The starting design is a 64-residue minibinder that lays a strand and a helix against its target, a putative bacterial nucleic-acid-binding protein containing a Zn-ribbon.

Target: MTTERDYGRLLTQTFSTPMPYEWSIGKYGSVFFHEIKEHQRFVGIRCPQCGKVYVPPRRLCAPCWNEMEEFVALPNMGTIMAFSVVNYPFPDPATGVQRPIPYTYGCIRIDGSDNIFYHVINETNVEKIAVGMKVEAVFRDKEEMQGNIQDIKHFRILD

Starting design: GEFHLELPDPDPDDEDDEDDDDRWEIIPPIIFADDPDDARRLALQLFIQFLLANGGRAFMRLRS

Predicted starting complex, target first:
Amino acid sequence: MTTERDYGRLLTQTFSTPMPYEWSIGKYGSVFFHEIKEHQRFVGIRCPQCGKVYVPPRRLCAPCWNEMEEFVALPNMGTIMAFSVVNYPFPDPATGVQRPIPYTYGCIRIDGSDNIFYHVINETNVEKIAVGMKVEAVFRDKEEMQGNIQDIKHFRILD
Amino acid sequence: GEFHLELPDPDPDDEDDEDDDDRWEIIPPIIFADDPDDARRLALQLFIQFLLANGGRAFMRLRS
């Protein structure tokens, strides 16, 4: 977990991603998107050894090197652990199209899970957002569900 | 806390920048997090998005 930051120096990296998405969509991704599409709920997966719950589900608990099998229903609420109001026109990684700016991208801890879920938060006024705020997923209408990550429109801040 | 993520401008044409001096400026994102590990996680996500936008050539600095 220890990182050394570049102290003010420009760091240039060549990055190679030999298999960026093929393994993430299989059986485990299918369960995740099915539960959102059909039941508007998150599911995670629990490691039988350490008990950690991961969302979205994945095959392996990396610290334990175990395959995971137990899917766990999770609420659609969570907590903002980090956020940024972004004014750079990054492409949406799910669609390849540029997101409208500004947008707020965040690290969300979905209640009952032990990892970070990344998604947009619908508030863009930085003065109205704080770490520790509770959020709730807002889904597409059921008839508009496509079985992809855009079925989660955003997280909204709860009052 | 606040963490500052520095991202480069997209590489301009190799020509003189005289005609491109209105190039889009990147306002570096500020990341709000209490745990530096969460700041690093989010910074990595934004960095990956930047890499995808710039053909795999990028750099990043995160400082608090």
């Amino acid at each position: 977990m220890t990182t050394e930051r570049d102290y003010g120096r420009l760091l240039t990296q060549t990055f190679s991603t030999p298999m960026p998405y093929e393994w993430s969509i299989g059986k485990y991704g299918s369960v995740f998107f099915h539960e959102i599409k059909e039941h508007q709920r998150f599911v995670g997966i629990r490691c039988p050894q350490c008990g950690k719950v991961y969302v979205p589900p994945r095959r392996l608990c990396a610290p334990c090197w175990n395959e995971m099998e137990e899917f766990v229903a999770l609420p659609n609420m969570g907590t903002i652990m980090a956020f940024s109001v972004v004014n750079y026109p990054f492409p949406d990684p799910a669609t390849g199209v540029q997101r409208p700016i500004p947008y707020t991208y965040g690290c969300i801890r979905i209640d009952g899970s032990d990892n970070i879920f990344y998604h947009v938060i619908n508030e863009t006024n930085v003065e109205k957002i704080a770490v520790g705020m509770k959020v709730e997923a807002v889904f597409r209408d059921k008839e508009e569900m496509q079985g992809n990550i855009q079925d989660i429109k955003h997280f909204r801040i709860l009052d | 806390g606040e963490f500052h993520l520095e991202l480069p401008d997209p590489d301009p044409d190799d020509e003189d920048d005289e005609d491109d001096d209105d190039r889009w400026e990147i306002i570096p994102p500020i990341i709000f997090a209490d745990d530096p590990d969460d700041a690093r996680r989010l910074a990595l996500q934004l960095f990956i998005q930047f890499l995808l936008a710039n053909g795999g050539r990028a750099f990043m600095r995160l400082r608090s």

The binder's second strand pairs with a target strand, with Ile30 and Phe32 hydrogen bonding through their backbones to the target's Ser84 and Phe83. Its helix runs from the target's sheet to a loop carrying Tyr88, Phe90 and Pro91. All structures and binding effects here are model predictions, and experiments could disagree. Edited residues always belong to the binder, and the residues they touch to the target.

Trial 1 changes Ala33 to Gly, Leu46 to Val and Leu52 to Asn. Ala33 rests on Ala82, Leu46 meets Val86 and Phe90, and Leu52 has no steady partner. The variant ranks worse than the start. The binder shifts, and Gly33 and Val46 only graze the target, so the shorter side chains probably leave gaps.

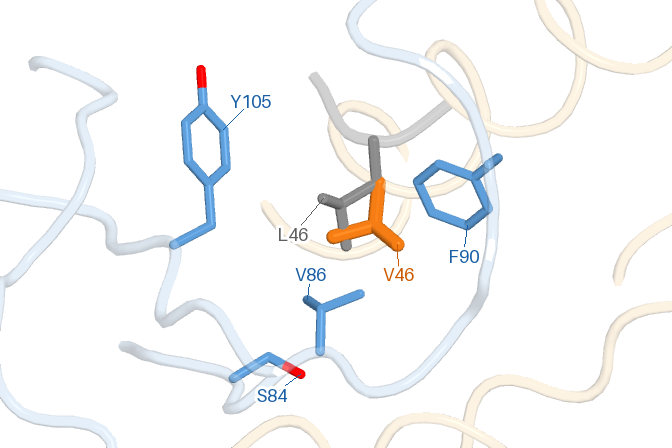
Leu46 to Val near Val86 and Phe90, with the old side chain gray, the new one orange and target residues blue. Dashes in these pictures mark polar contacts in a single prediction; the text counts only contacts that most of the models share.

Trial 2 takes Trp24 to Met, Phe50 to Met and Leu62 to Gly. Trp24 lies against Asn87 and Phe50 against Tyr88 and Phe90, while Leu62 is unengaged. Predicted binding is reduced. Met24 finds no partner and Met50 keeps only Phe90, suggesting that flexible chains replace these broad rings poorly.

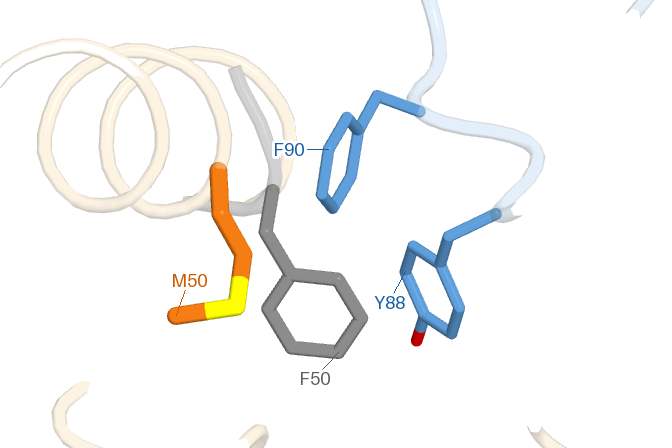
Phe50 to Met beside the target's Tyr88 and Phe90.

In trial 3, Asp38 goes to Phe, Ala58 to Ile and Arg63 to Tyr. Asp38 brushes the sheet around Ala82, Ala58 skims Leu11, and Arg63 holds no contact. The set is predicted to be very harmful. No reliable placement emerges, so crowding by Phe38 is only a guess.

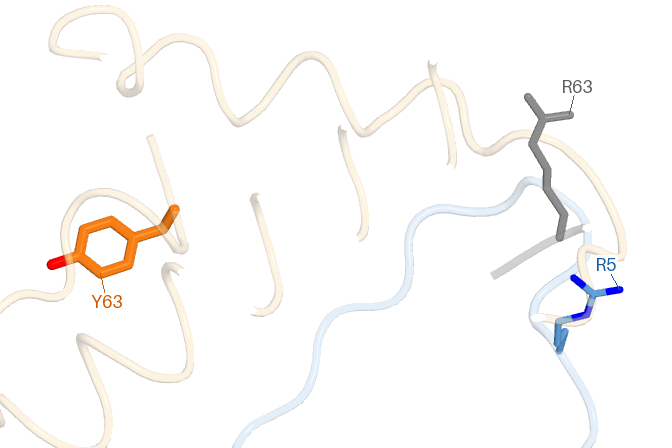
Arg63 to Tyr near the target's Arg5, with the variant laid onto the earlier pose.

Trial 4 changes Gln45, which lies on Tyr118, to Glu, along with two noncontacting residues, Ile48 to Arg and Ser64 to Gln. It ranks better and becomes the current lead. In an adjusted pose, Glu45 reaches Tyr105 as well as Tyr118, and the binder's Asp38 settles on Met81. Arg48 and Gln64 stay off the target. Glu45 and Arg48 sit a turn apart and might steady the helix through their opposite charges, but no edit is isolated.

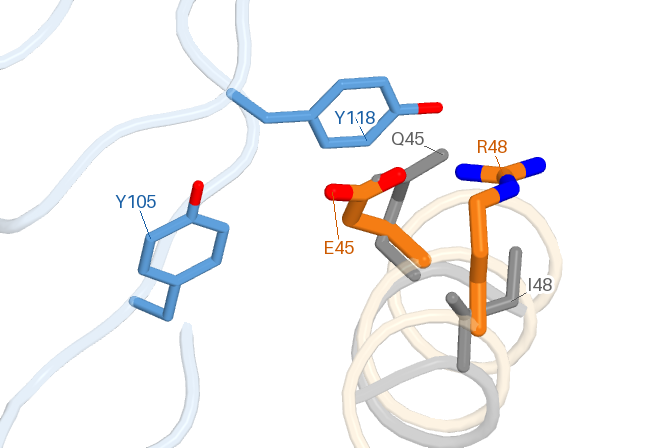
Gln45 to Glu and Ile48 to Arg with the target's Tyr105 and Tyr118, the old binder laid onto the new pose.

Trial 5 tries Leu42 to Gly, Gln49 to Arg and Phe50 to Tyr. Leu42 nestles among Ala82, Phe83, Tyr105, Gly106 and Cys107, Gln49 now hydrogen bonds to Tyr105, and Phe50 touches Tyr88. The variant ranks far lower, with no dependable binding pose. Glycine is a natural suspect, since it would empty a hydrophobic pocket and loosen the helix.

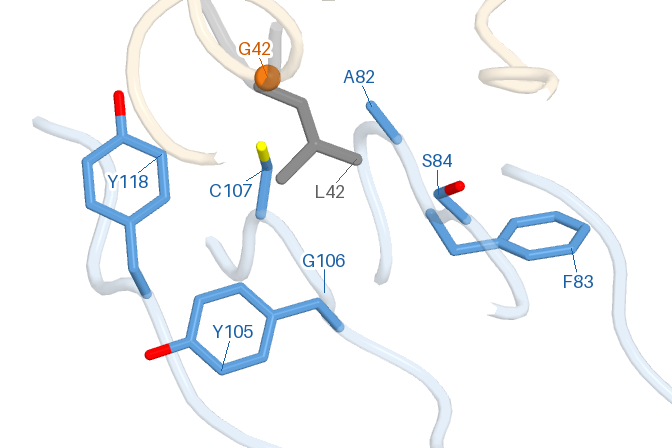
Leu42 to Gly among the target's Ala82, Phe83, Tyr105, Gly106 and Cys107.

Trial 6 pairs Pro8 to Asn with Glu25 to Ala. Pro8 makes a backbone hydrogen bond to Tyr88, while Glu25 has no partner. Predicted binding is essentially unchanged, and the current lead stays. Neither new residue engages the target, so that hydrogen bond seems dispensable.

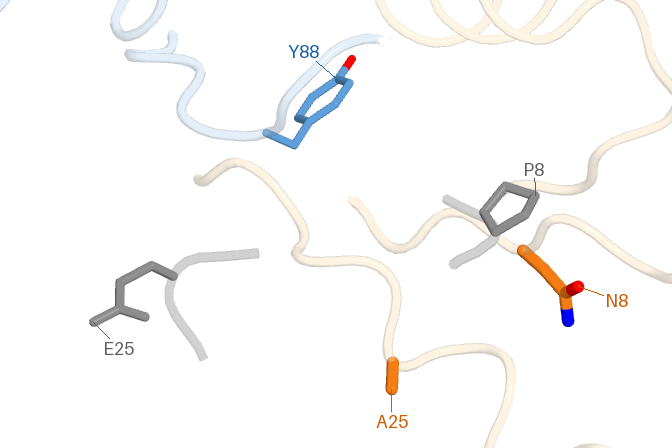
Pro8 to Asn and Glu25 to Ala, shown with the target's Tyr88.

Trial 7 makes Asp34 to Tyr, Arg41 to Lys and Asn54 to His. Asp34 touches Val131, Arg41 spans Ile116 and Tyr118, and Asn54 grazes Pro91. These edits are predicted to diminish binding sharply. Tyr34 keeps Val131 and His54 reaches Phe90, but Lys41 lets go of Ile116. Arginine's broader tip may cover that patch better, though this hardly explains so large a drop.

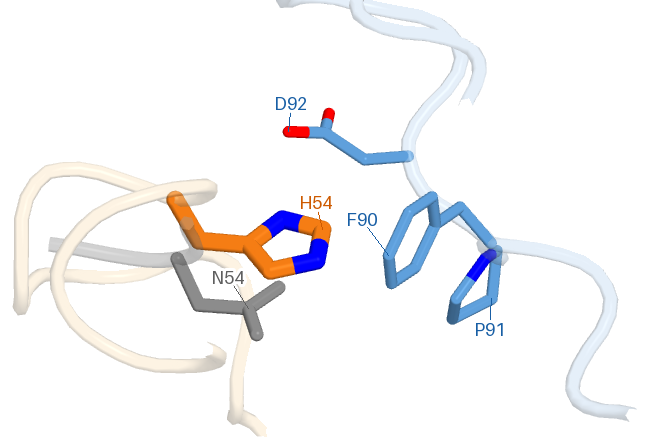
Asn54 to His by the target's Phe90, Pro91 and Asp92.

Trial 8 changes Ile31 to Ser, Phe32 to Tyr and Leu52 to Phe. Ile31 skims Phe83 and Ser84, Phe32 lies on Phe83 and Val126, and Leu52 is free of the target. The result ranks far worse and cannot be placed with confidence. Isoleucine favors strand structure, so losing it may unsettle the pairing.

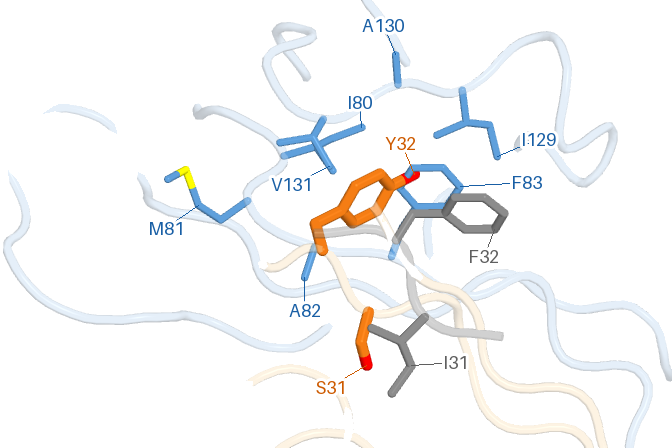
Phe32 to Tyr and Ile31 to Ser near the target's Ala82 and Phe83, with the variant laid onto the earlier pose.

Trial 9 combines Glu25 to Ser, at a noncontacting position, with Ile31 to Met, next to Phe83 and Ser84. Predicted binding is greatly reduced. Met31 makes the same faint contacts, but the binder moves and its Glu45 leaves Tyr105. Since position 25 tolerated alanine, suspicion falls on Ile31, whose branched side chain may support the binder's own fold.

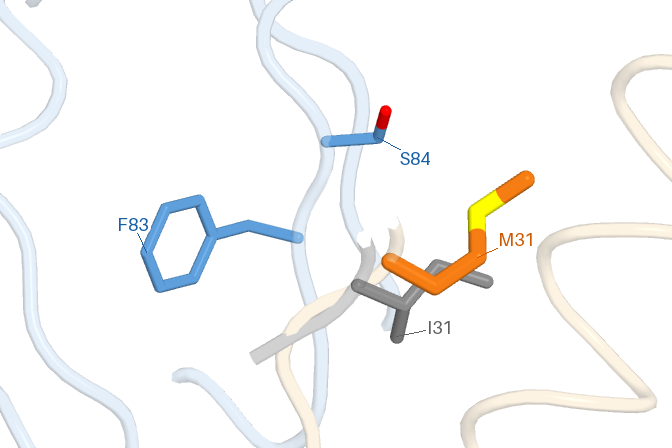
Ile31 to Met beside the target's Phe83 and Ser84.

Trial 10 brings Pro8 to Arg, Glu25 to Pro, Phe32 to Tyr and Gln49 to Met. Pro8 and Gln49 hydrogen bond to Tyr88 and Tyr105 respectively, Phe32 covers Phe83 and Val126, and Glu25 touches nothing steadily. Together they are predicted to boost binding, and all four enter the current lead. Arg8 and Pro25 make no contact, while Tyr32 preserves the old ring's interactions, making it an unlikely culprit in trial 8. Met49 lies against Phe90, Pro93 and Tyr105, a largely nonpolar patch that plausibly suits it better than it suits glutamine.

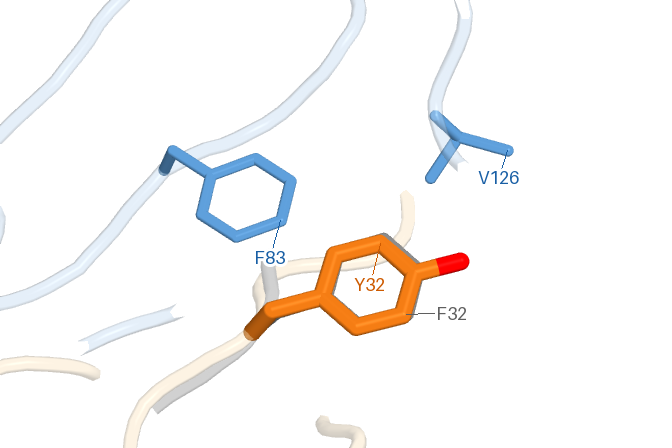
Phe32 to Tyr against the target's Phe83 and Val126.

Trial 11 changes Ile31 to Tyr and Ala33 to Val, the first brushing Phe83 and Ser84, the second seated on Ala82. The pair ranks far lower, and its pose is uncertain. Extra bulk on the pairing strand may keep it from seating.

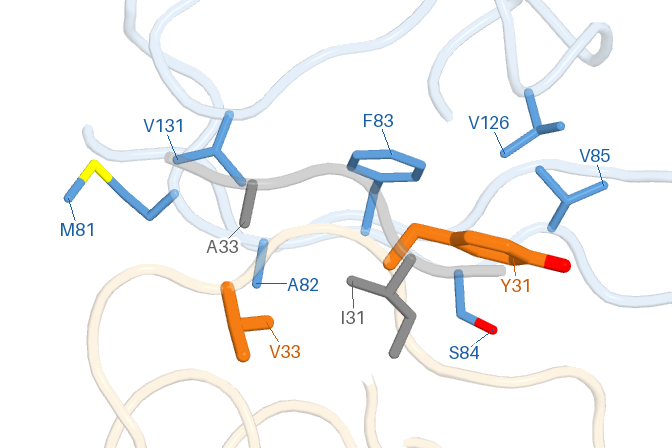
Ile31 to Tyr and Ala33 to Val along the target strand from Met81 to Val85.

Trial 12 turns Leu42, Leu46 and Phe50 each to Ile. Leu42 fills its pocket, Leu46 now leans on Tyr105, and Phe50 meets Tyr88 and Phe90. The combination is predicted to be strongly harmful. Ile42 keeps the pocket contacts, but Ile46 scarcely reaches the target and Ile50 loses Tyr88. Branching close to the backbone probably suits this helix face poorly.

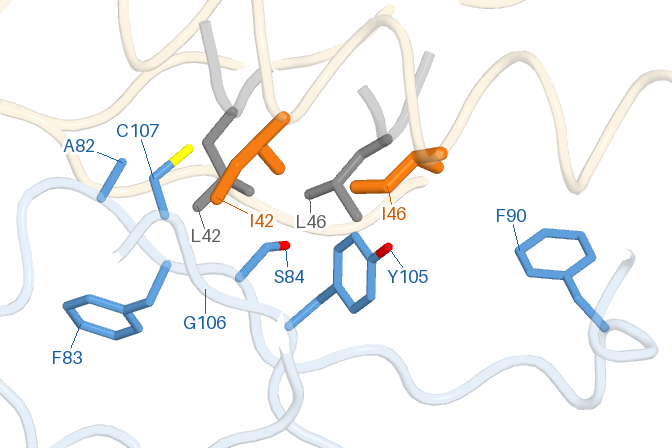
Leu42 to Ile and Leu46 to Ile near the target's Phe83, Phe90 and Tyr105.

Trial 13 takes Leu46, on Tyr105, to Tyr, and the unengaged Asn54 to Glu. It ranks worse. Tyr46 meets Val86 and Phe90 instead, Glu54 stays unengaged, and the binder's Phe50 loses Tyr88. The tyrosine's hydroxyl may be awkward in these greasy surroundings.

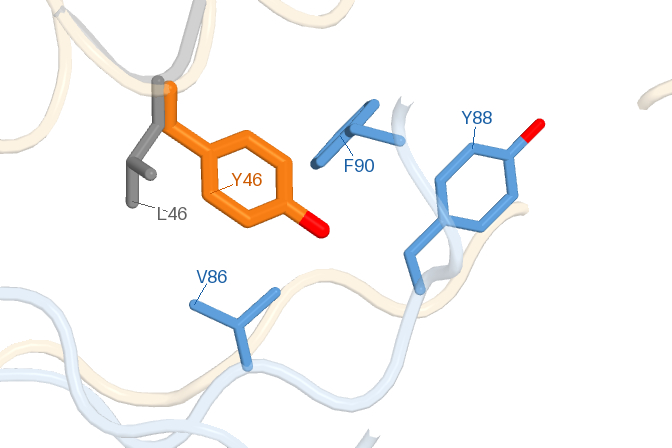
Leu46 to Tyr with the target's Val86, Tyr88 and Phe90, the old binder laid onto the new pose.

Trial 14 makes Ile30 to Tyr, Ala33 to Met and Gly55 to Gln. Ile30 bonds to Ser84 through its backbone, Ala33 sits on Ala82, and Gly55 has no partner. Predicted binding is much reduced, leaving no trustworthy pose. Larger side chains could obstruct strand pairing, or the binder's loop may need its glycine.

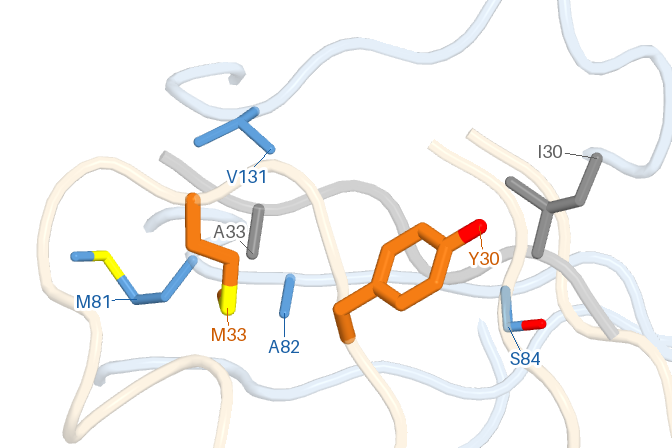
Ala33 to Met and Ile30 to Tyr near the target's Ala82 and Ser84, with the variant laid onto the earlier pose.

Trial 15 changes Pro29, which only grazes Ser84, to Phe, and Phe59, by now off the target, to Arg. Predicted binding is improved, and both edits join the current lead. Phe29 reaches Val86, Tyr88 and Phe90, and the binder's Ile27 also meets Tyr88. Arg59 makes no contact, so the likelier explanation is the ring filling a hydrophobic corner, perhaps helped by removing proline from a strand.

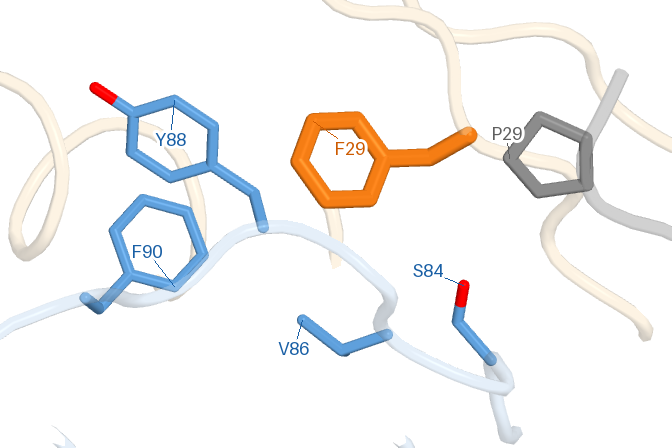
Pro29 to Phe among the target's Ser84, Val86, Tyr88 and Phe90.

Trial 16 tries Ala33 to Asp, Glu45 to Trp and Leu52 to Lys. Ala33 contacts Ala82, Glu45 contacts Tyr105 and Tyr118, and Leu52 is unpartnered. The variant ranks far worse. Trp45 keeps both tyrosines and Lys52 finds Met19, but Asp33 loses its close fit and the binder's Asp38 leaves Met81. A charge is probably unwelcome in alanine's nonpolar seat.

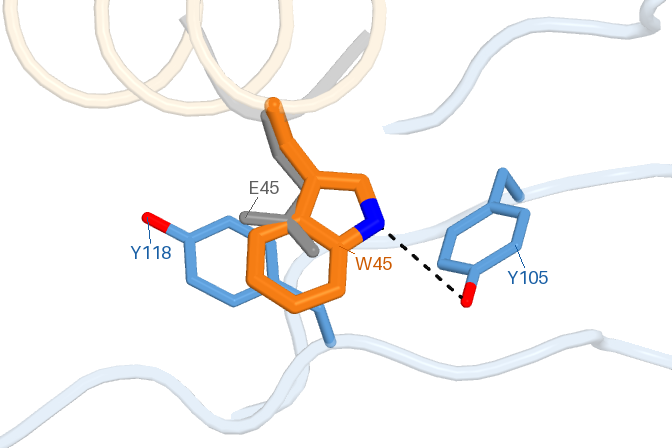
Glu45 to Trp beside the target's Tyr105 and Tyr118.

Trial 17 trims Ile27 to Ala and Phe47 to Ala, the former touching Tyr88 and the latter nothing steadily. This is predicted to be harmless but no real gain, so the current lead stands. Ala27 still reaches Tyr88 and Ala47 brushes Phe15, suggesting that neither position needs bulk.

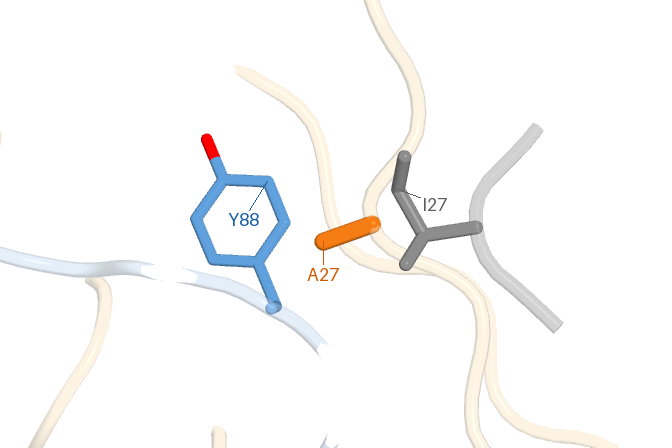
Ile27 to Ala next to the target's Tyr88.

Trial 18 changes Phe29 to Tyr, Asp38 to Ala, Glu45 to Ile and Leu46 to Phe. Phe29 fills the corner by Val86, Asp38 touches Met81, Glu45 meets both tyrosines, and Leu46 now only skims the target. It ranks about the same and is not kept. Tyr29 retains just Val86, Ala38 loosens, and Ile45 holds both tyrosines. Phe46 packs against Ser84, Val86 and Tyr105, possibly offsetting the losses.

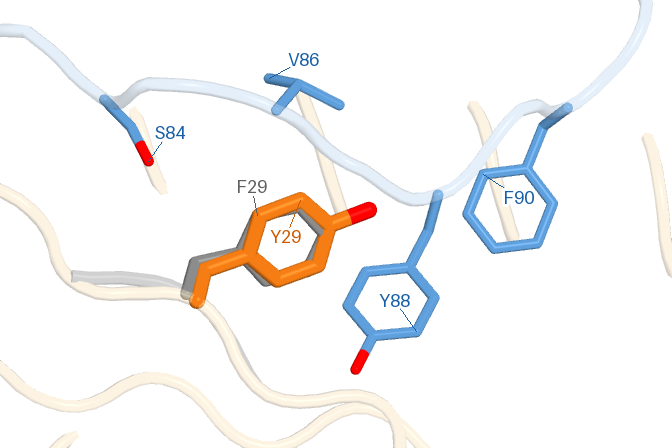
Phe29 to Tyr near the target's Val86, Tyr88 and Phe90.

Trial 19 makes Ala33 to Val, Leu42 to Met and Phe47 to Ile. Ala33 rests on Ala82, Leu42 occupies its pocket, and Phe47 is unengaged. The variant ranks lower. Val33 and Met42 keep their predecessors' partners and Ile47 has none, but the binder's Asp38 slips off Met81. A subtly poorer fit is plausible, though the contacts leave the cause open.

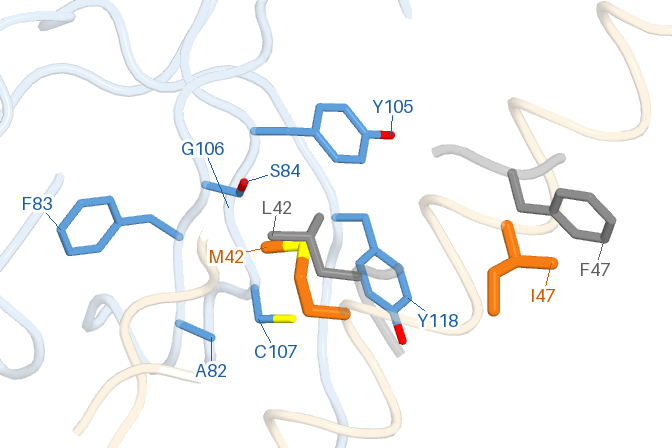
Leu42 to Met and Phe47 to Ile, shown with the target's Ala82, Phe83, Tyr105 and Cys107.

The best design is the one from trial 15, which ranks far better than the start and has a confidently predicted interface. It carries Pro8 to Arg, Glu25 to Pro, Pro29 to Phe, Phe32 to Tyr, Gln45 to Glu, Ile48 to Arg, Gln49 to Met, Phe59 to Arg and Ser64 to Gln.

Final design: GEFHLELRDPDPDDEDDEDDDDRWPIIPFIIYADDPDDARRLALELFRMFLLANGGRARMRLRQ

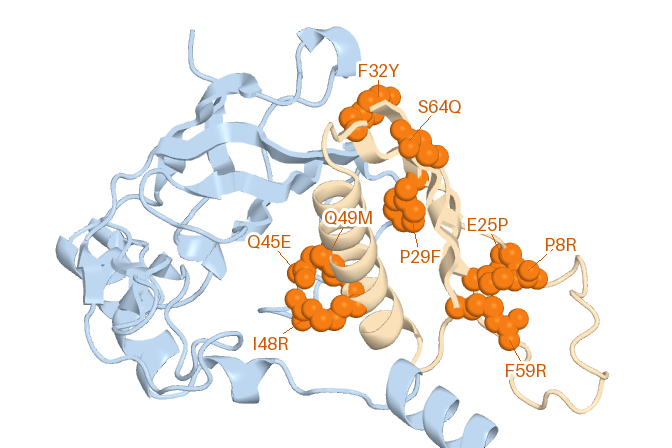
The final complex, with the target pale blue, the binder pale orange and side chains that differ from the start as orange spheres.

For this target, the predictions favor a binder strand paired with the target's Phe83 and Ser84, with an aromatic ring at binder position 32, isoleucine at 31 and alanine at 33. On the helix they favor leucine at 42 in the pocket by the target's Cys107, arginine at 41 over Ile116 and Tyr118, and leucine or perhaps phenylalanine at 46. Position 45 meets the target's Tyr105 and Tyr118 and need not be charged. The target's Val86, Tyr88 and Phe90 appear to want hydrophobic cover, supplied by the binder's Phe29, Met49 and Phe50.

The predictions argue against replacing the binder's Ile31, Ala33, Leu42 or Phe50, and against valine, isoleucine or tyrosine at 46. Because every trial combined edits, these preferences are inferences, firmest where several different substitutions point the same way.